# Tuning a nanobody against an ESAT-6-like protein

The starting design is a nanobody (VHH) that lies against a largely helical ESAT-6-like protein from Thermomonosporaceae. All structures and effects on binding described here come from computer prediction, not laboratory tests.

Target sequence: MSYSSMDFGAMQQAYATFQAKFTQMQSELDDLEKSVESKLAQWEDDAKNAYFDAKRQWEQSAQEIGRVLQQLGEVINFSSETGQSTVRTNVNLISG

Starting design: DVQLQESGGGSVQAGGSLTLSCTASGLKSHVDMMGWYRQAPGKERELIATIFPFGVTNYKDSVQGRFIITRDNTGDNTKSTVTLQMNRLKPEDTAVYYCNTKDLETQASTWGQGTRVTVSS

Structure prediction before any mutation:
Amino acid sequence: MSYSSMDFGAMQQAYATFQAKFTQMQSELDDLEKSVESKLAQWEDDAKNAYFDAKRQWEQSAQEIGRVLQQLGEVINFSSETGQSTVRTNVNLISG
Amino acid sequence: DVQLQESGGGSVQAGGSLTLSCTASGLKSHVDMMGWYRQAPGKERELIATIFPFGVTNYKDSVQGRFIITRDNTGDNTKSTVTLQMNRLKPEDTAVYYCNTKDLETQASTWGQGTRVTVSS
Repeated sequence: MSYSSMDFGAMQQAYATFQAKFTQMQSELDDLEKSVESKLAQWEDDAKNAYFDAKRQWEQSAQEIGRVLQQLGEVINFSSETGQSTVRTNVNLISG
Repeated sequence: DVQLQESGGGSVQAGGSLTLSCTASGLKSHVDMMGWYRQAPGKERELIATIFPFGVTNYKDSVQGRFIITRDNTGDNTKSTVTLQMNRLKPEDTAVYYCNTKDLETQASTWGQGTRVTVSS
């Protein structure tokens, strides 16, 4: 049965794709934060408050997502090691 | 050269609902903050709801739980619609409501012409 190999590949690809998108989102947020905070003196007080609330929410969400990705990556690596070990049949035994 | 079109204002009895809409063209949805301001007669303009890139929202306390801001950026990235669903309206919500956009990278800002909301007791 090869479902674990297909499941592993699909999981690893999906994980890598999501991780790349998450990293891109964090970079975009960092750039936006720099742009906004360099000009905050020009903002109305209510808008400043809204911005810092949004920033707090972004940071909290990013921390939670980062934890989940780390845990998921560990699960995928454990499954990969187990699956690779199981699939690696000794060629010498088969040849004989 | 962002352009805004507001709609949805009108008159309603207290306790009723209205939906305001703001269609914006020329936006880059991943860097734009969009928001609703209002100005009652004889009072200063106030920010009441914002939606930031990636969908994070913020509300002024006086409208929290009653107003819902949403944004639709599907398909064409040069066009976006922001909606303000206003529920359980009170006479104190009577004002001219303005849609605003701000490009967070350049700080360019655009205002709508305003739409009047009147809430009768």

Numbering is sequential along each chain and follows no antibody scheme. The binder's CDR2 loop covers the target's M25, L29 and helical stretch from A50 to W58. CDR1 and CDR3 gather around target L32 and W43, while the framework meets target D46 and A47. Every edit is to the binder, made on the best design so far and compared with it.

## 1. F52R and Q107T

F52 in CDR2 rests on target A50, Y51, A54 and W58. Q107 in CDR3 lies against target K39 and hydrogen-bonds to W43. What happens with arginine and threonine in their places?

Result: The variant comes out behind in the prediction, with no reliable pose. Burying a charge in a hydrophobic patch may be costly, but the two edits cannot be judged separately.

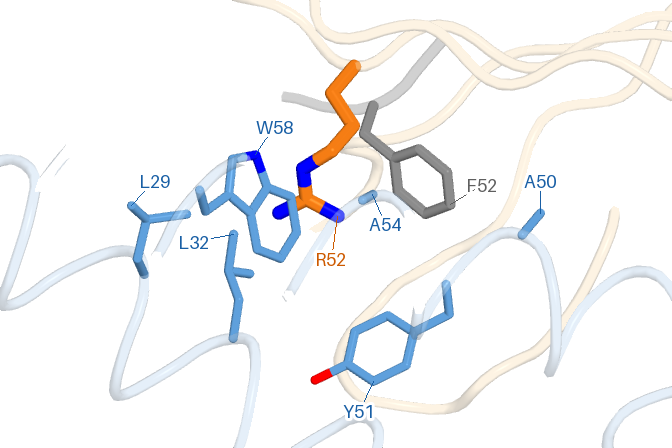
F52R (old side chain gray, new orange) is overlaid on the earlier pose, with target residues including A50, Y51, A54 and W58 in blue. In every panel, a dashed line is a polar contact in that particular model; the text goes by what most predictions agree on, which may be fewer bonds.

## 2. L104Q

L104 in CDR3 nestles among target L32, V36 and W43. How does glutamine fare there?

Result: Predicted binding is weaker, and the placement becomes uncertain. A polar amide probably suits these nonpolar neighbors less well than leucine.

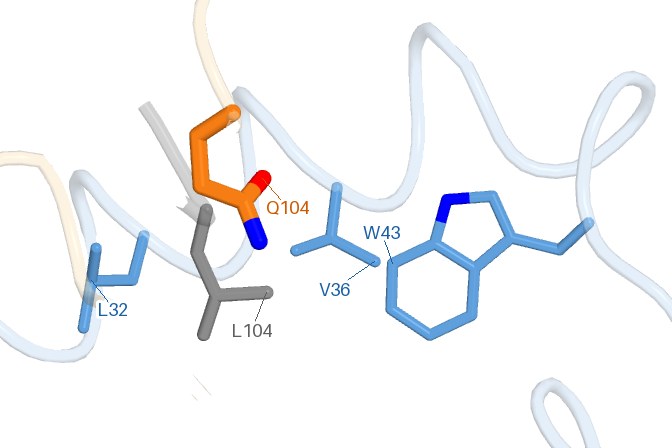
L104Q is overlaid on the earlier pose beside target L32, V36 and W43.

## 3. F52V and L104T

F52 covers the patch around target Y51, and L104 the patch around V36. What do the smaller, branched valine and threonine do?

Result: The pair is expected to reduce affinity, and no clear pose emerges. Both patches may be left underfilled, though neither edit is isolated.

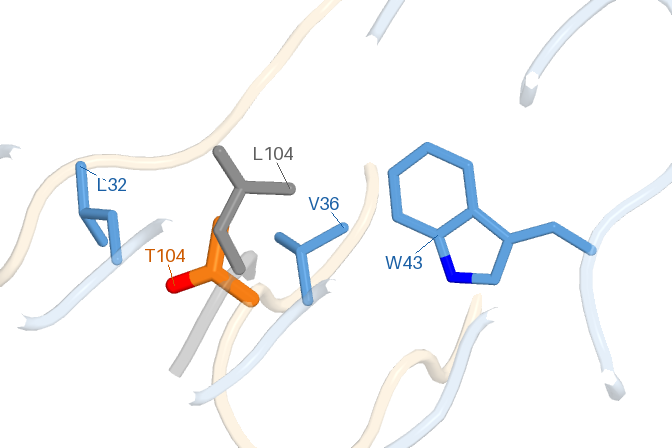
L104T is overlaid on the earlier pose near target L32, V36 and W43.

## 4. N58V

N58 in CDR2 touches target A50 and hydrogen-bonds to D53. What follows from exchanging its amide for valine?

Result: Predicted binding is much stronger, and N58V is carried forward. V58 packs against target A50, D53 and A54. Backbone hydrogen bonds appear from binder L47 to target D46 and from binder T57 to target Q57, while binder K60 loses its salt bridge to D46. A nonpolar fit against the alanines apparently outweighs the lost polar contacts.

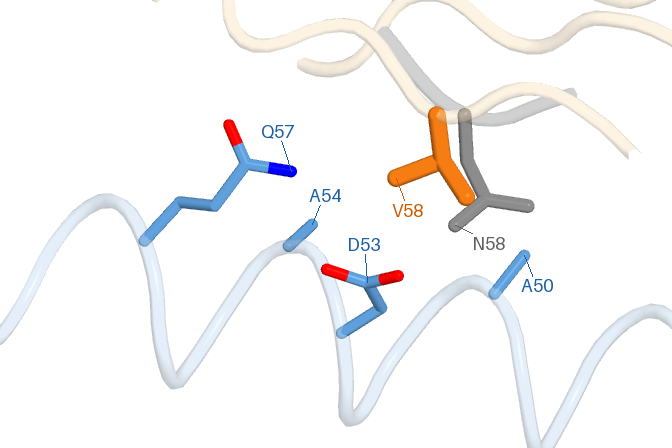
N58V is shown with target A50, D53, A54 and Q57.

## 5. P53R

P53 in CDR2 only grazes target L32. What does a long, charged arginine do here?

Result: The variant falls far behind in the prediction and has no dependable pose. Proline may hold the loop in shape, or arginine may fit poorly beside leucine.

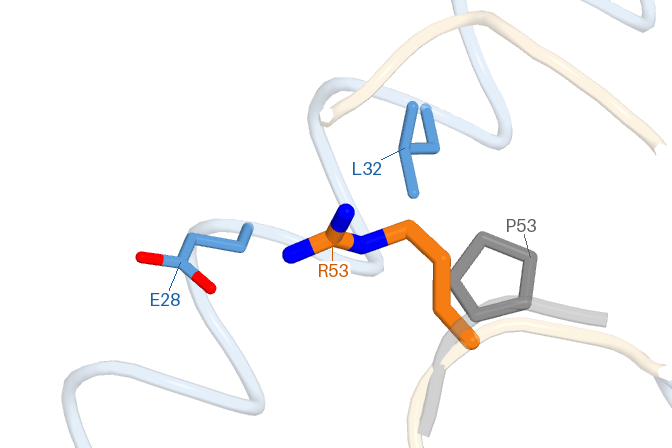
P53R is overlaid on the earlier pose near target E28 and L32.

## 6. V31A

V31 in CDR1 now makes only light contact with target L32. Does trimming it to alanine matter?

Result: Predicted binding is much weaker, and the pose is uncertain. So light a contact hardly explains this; valine may also support its own loop.

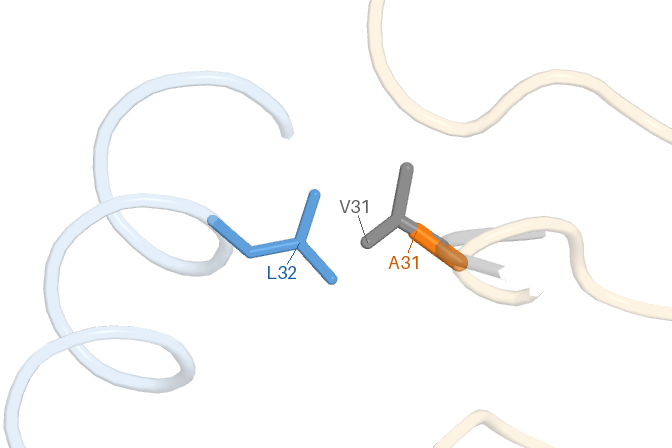
V31A is shown beside target L32.

## 7. Q107R

Q107 still leans on target K39 and hydrogen-bonds to W43. How does arginine compare?

Result: The edit is expected to reduce affinity sharply, and the binder finds no convincing placement. Extra length and a positive charge next to the target's lysine are plausible causes.

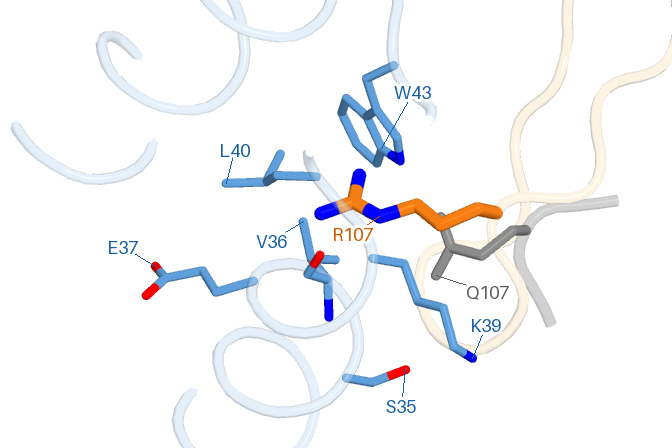
Q107R is overlaid on the earlier pose among target residues including V36, K39 and W43.

## 8. V56S

V56 in CDR2 sits against target A54 and Q57. What changes with a small, polar serine?

Result: Predicted binding is about the same, so valine stays. S56 keeps the contact with A54 but loses Q57, suggesting that this packing on Q57 contributes little.

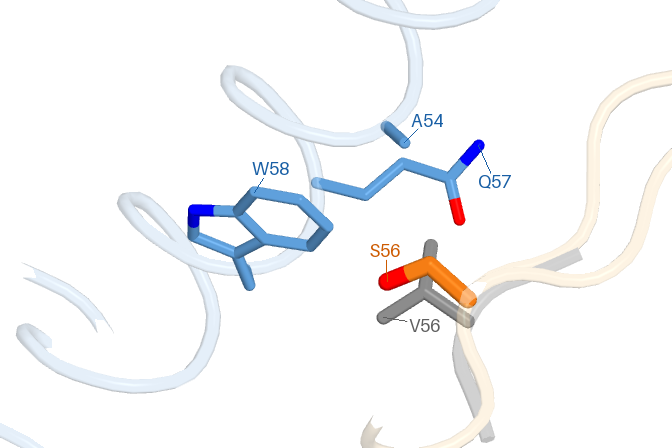
V56S is shown with target A54, Q57 and W58.

## 9. D32S and Q107S

The binder's D32, in CDR1, has no consistent target contact, while Q107 engages target K39 and W43. What if both become serine?

Result: This variant comes out ahead in the prediction, and both edits are kept. S32 also lacks a steady partner, and S107 preserves the K39 packing and W43 hydrogen bond. A short side chain seems sufficient at 107, but the contacts do not explain the gain, and neither edit can be credited alone.

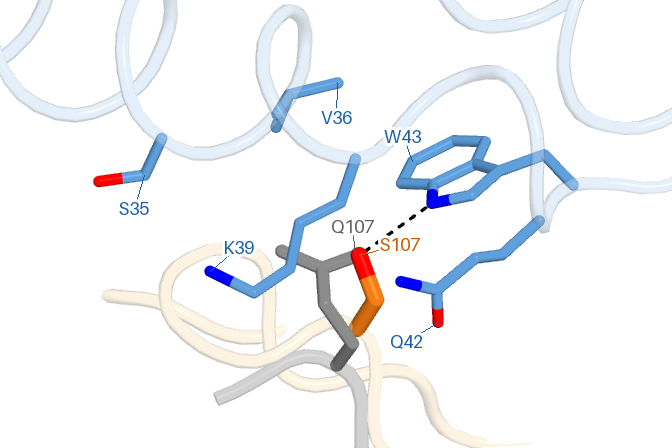
Q107S is shown with target residues including K39, Q42 and W43.

## 10. T106D

T106 in CDR3 brushes target K39. What comes of placing a negative aspartate near that lysine?

Result: The prediction puts the variant far behind. D106 still only brushes K39, with no salt bridge, and binder S107 loses its hydrogen bond to target W43. The edit may unsettle the loop without gaining anything from its charge.

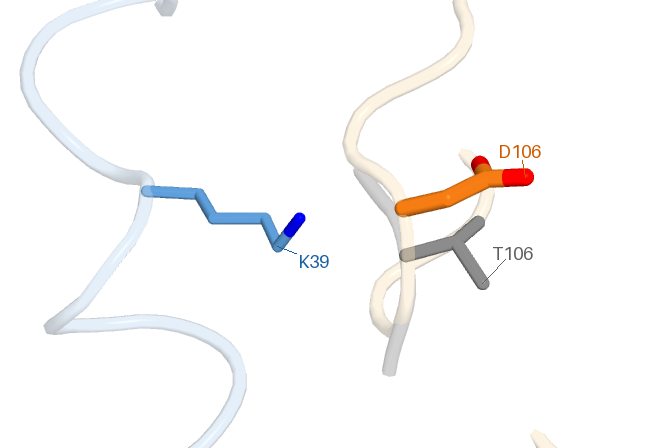
T106D is shown beside target K39.

## 11. M33Y

M33 in CDR1 presses against target W43. How does an aromatic tyrosine fare against that ring?

Result: A large drop in affinity is expected, and no trustworthy pose remains. Flexible methionine probably fits a space that a rigid, bulkier ring cannot.

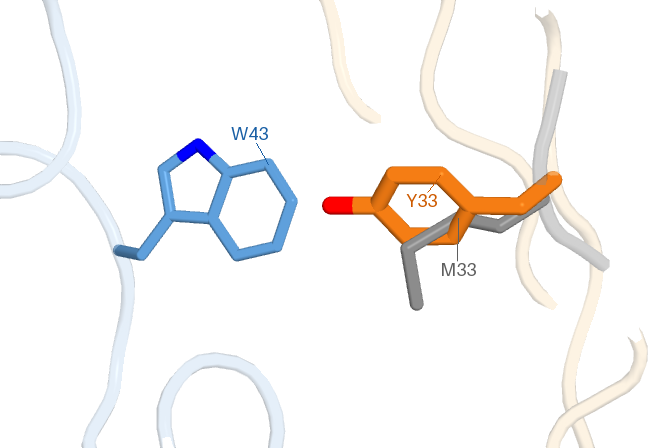
M33Y is overlaid on the earlier pose beside target W43.

## 12. K102R

K102 in CDR3 also lies along target W43. Does it matter whether the positive charge comes from lysine or arginine?

Result: The edit is expected to enhance affinity and joins the best design so far. R102 keeps the same partner, so the contacts alone do not explain the gain. Its flat guanidinium group may lie more favorably against the tryptophan ring.

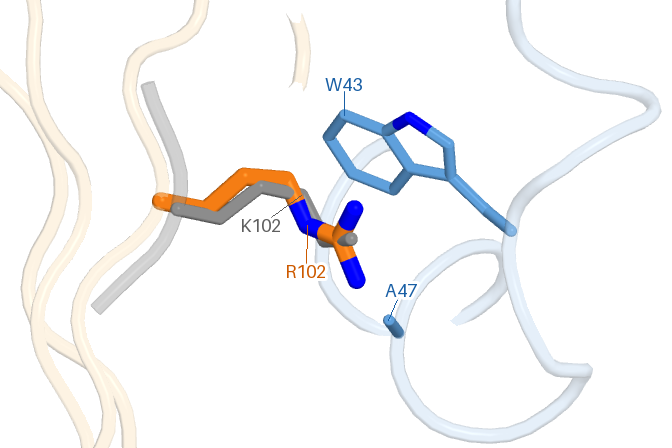
K102R is shown with target W43 and A47.

## 13. V56H

V56 continues to touch target A54 and Q57. What does a histidine ring do in its place?

Result: Predicted binding is weaker. H56 contacts target Q57 and W58 but leaves A54, while binder P53 and F54 lose their packing on target L32 and M25, respectively. Since serine is tolerated, the likelier problem is bulk that shifts CDR2.

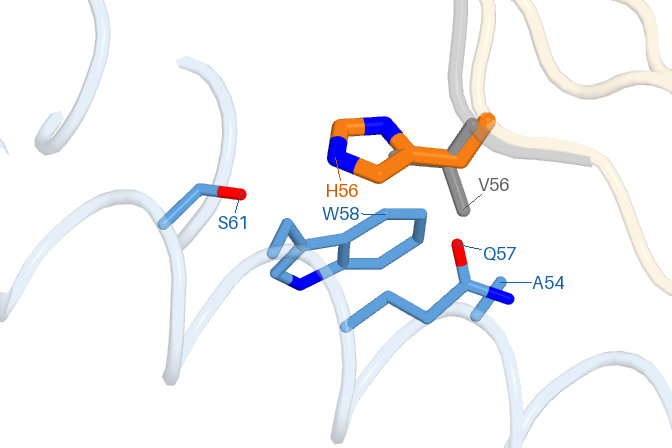
V56H is shown with target A54, Q57, W58 and S61.

## 14. F52S

F52 now covers target A50, Y51 and A54. What happens when it alone becomes serine?

Result: The variant lands far behind in the prediction, without a settled pose. Removing the ring probably leaves this hydrophobic patch uncovered, which also fits the variants carrying arginine or valine here.

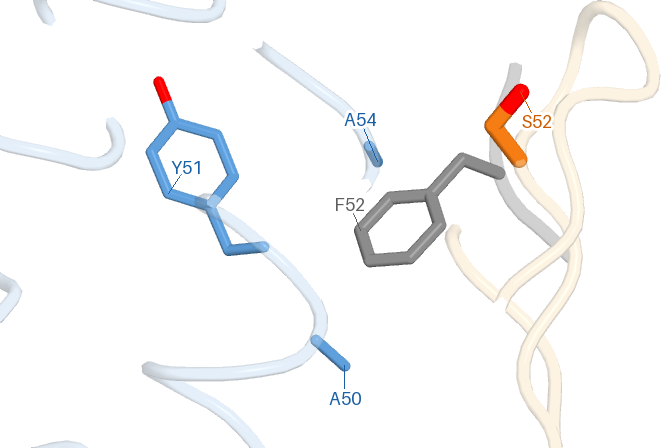
F52S is overlaid on the earlier pose near target A50, Y51 and A54.

## 15. T50I

The binder's T50, in CDR2, just reaches the target's A50. How does the larger, nonpolar isoleucine compare?

Result: The edit is expected to reduce affinity. I50 holds no steady target contact, and packing is lost between binder Y37, P53 and F54 and target E44, L32 and M25, respectively. Such scattered losses suggest that the whole binder shifts.

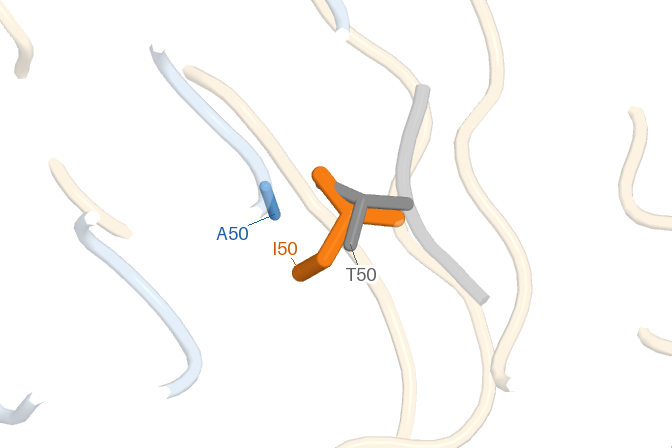
T50I is shown beside target A50.

## 16. L104D

L104 now rests on target V36 and W43. What does aspartate, similarly branched but shorter and charged, do there?

Result: Predicted binding is much weaker, and the pose is unresolved. A carboxylate is probably costly to bury here, in line with the variants carrying glutamine or threonine.

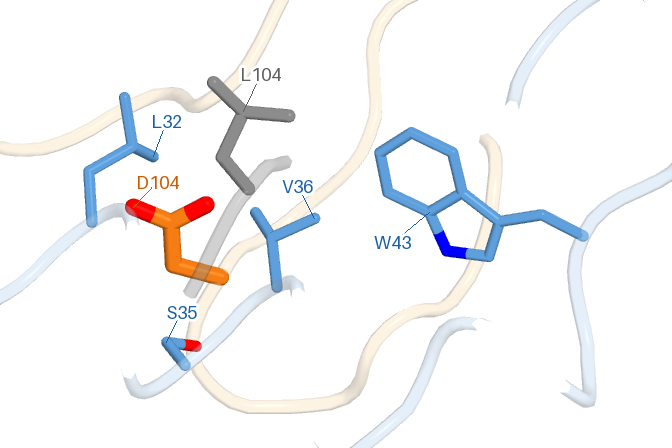
L104D is shown with target L32, S35, V36 and W43.

## The final design

The best design overall carries D32S, N58V, K102R and Q107S. It comes out far ahead of the start in the prediction, and its interface is modelled with confidence.

Final design: DVQLQESGGGSVQAGGSLTLSCTASGLKSHVSMMGWYRQAPGKERELIATIFPFGVTVYKDSVQGRFIITRDNTGDNTKSTVTLQMNRLKPEDTAVYYCNTRDLETSASTWGQGTRVTVSS

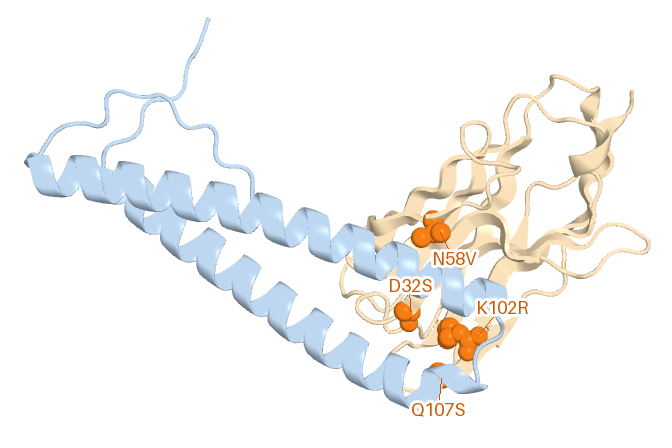
The whole final complex shows the target in pale blue, the binder in pale orange and the side chains that differ from the start as orange spheres.

## What this target wants from a binder

Along the target's A50, Y51 and A54, the predictions favor nonpolar cover: an aromatic ring at binder position 52 and a compact valine at 58. Position 56 accepts valine or serine. Binder V31 and P53 meet target L32, and F54 covers M25 and L29, although F54 is never varied.

Around target W43, the predictions favor flexible methionine at binder position 33, arginine over lysine at 102, and leucine at 104, which also reaches target V36. Serine or glutamine at 107 maintains the hydrogen bond to W43. Further hydrogen bonds link binder Y37 to target E44, and involve the backbone where binder L47, T57 and E105 meet target D46, Q57 and K39.

The predictions disfavor small polar or charged replacements for the hydrophobic anchors at 52 and 104, added bulk at 33, 50 and 56, arginine at 107 and aspartate at 106. They also favor preserving V31, P53 and T106, where even a faint contact does not mean a residue is free to change.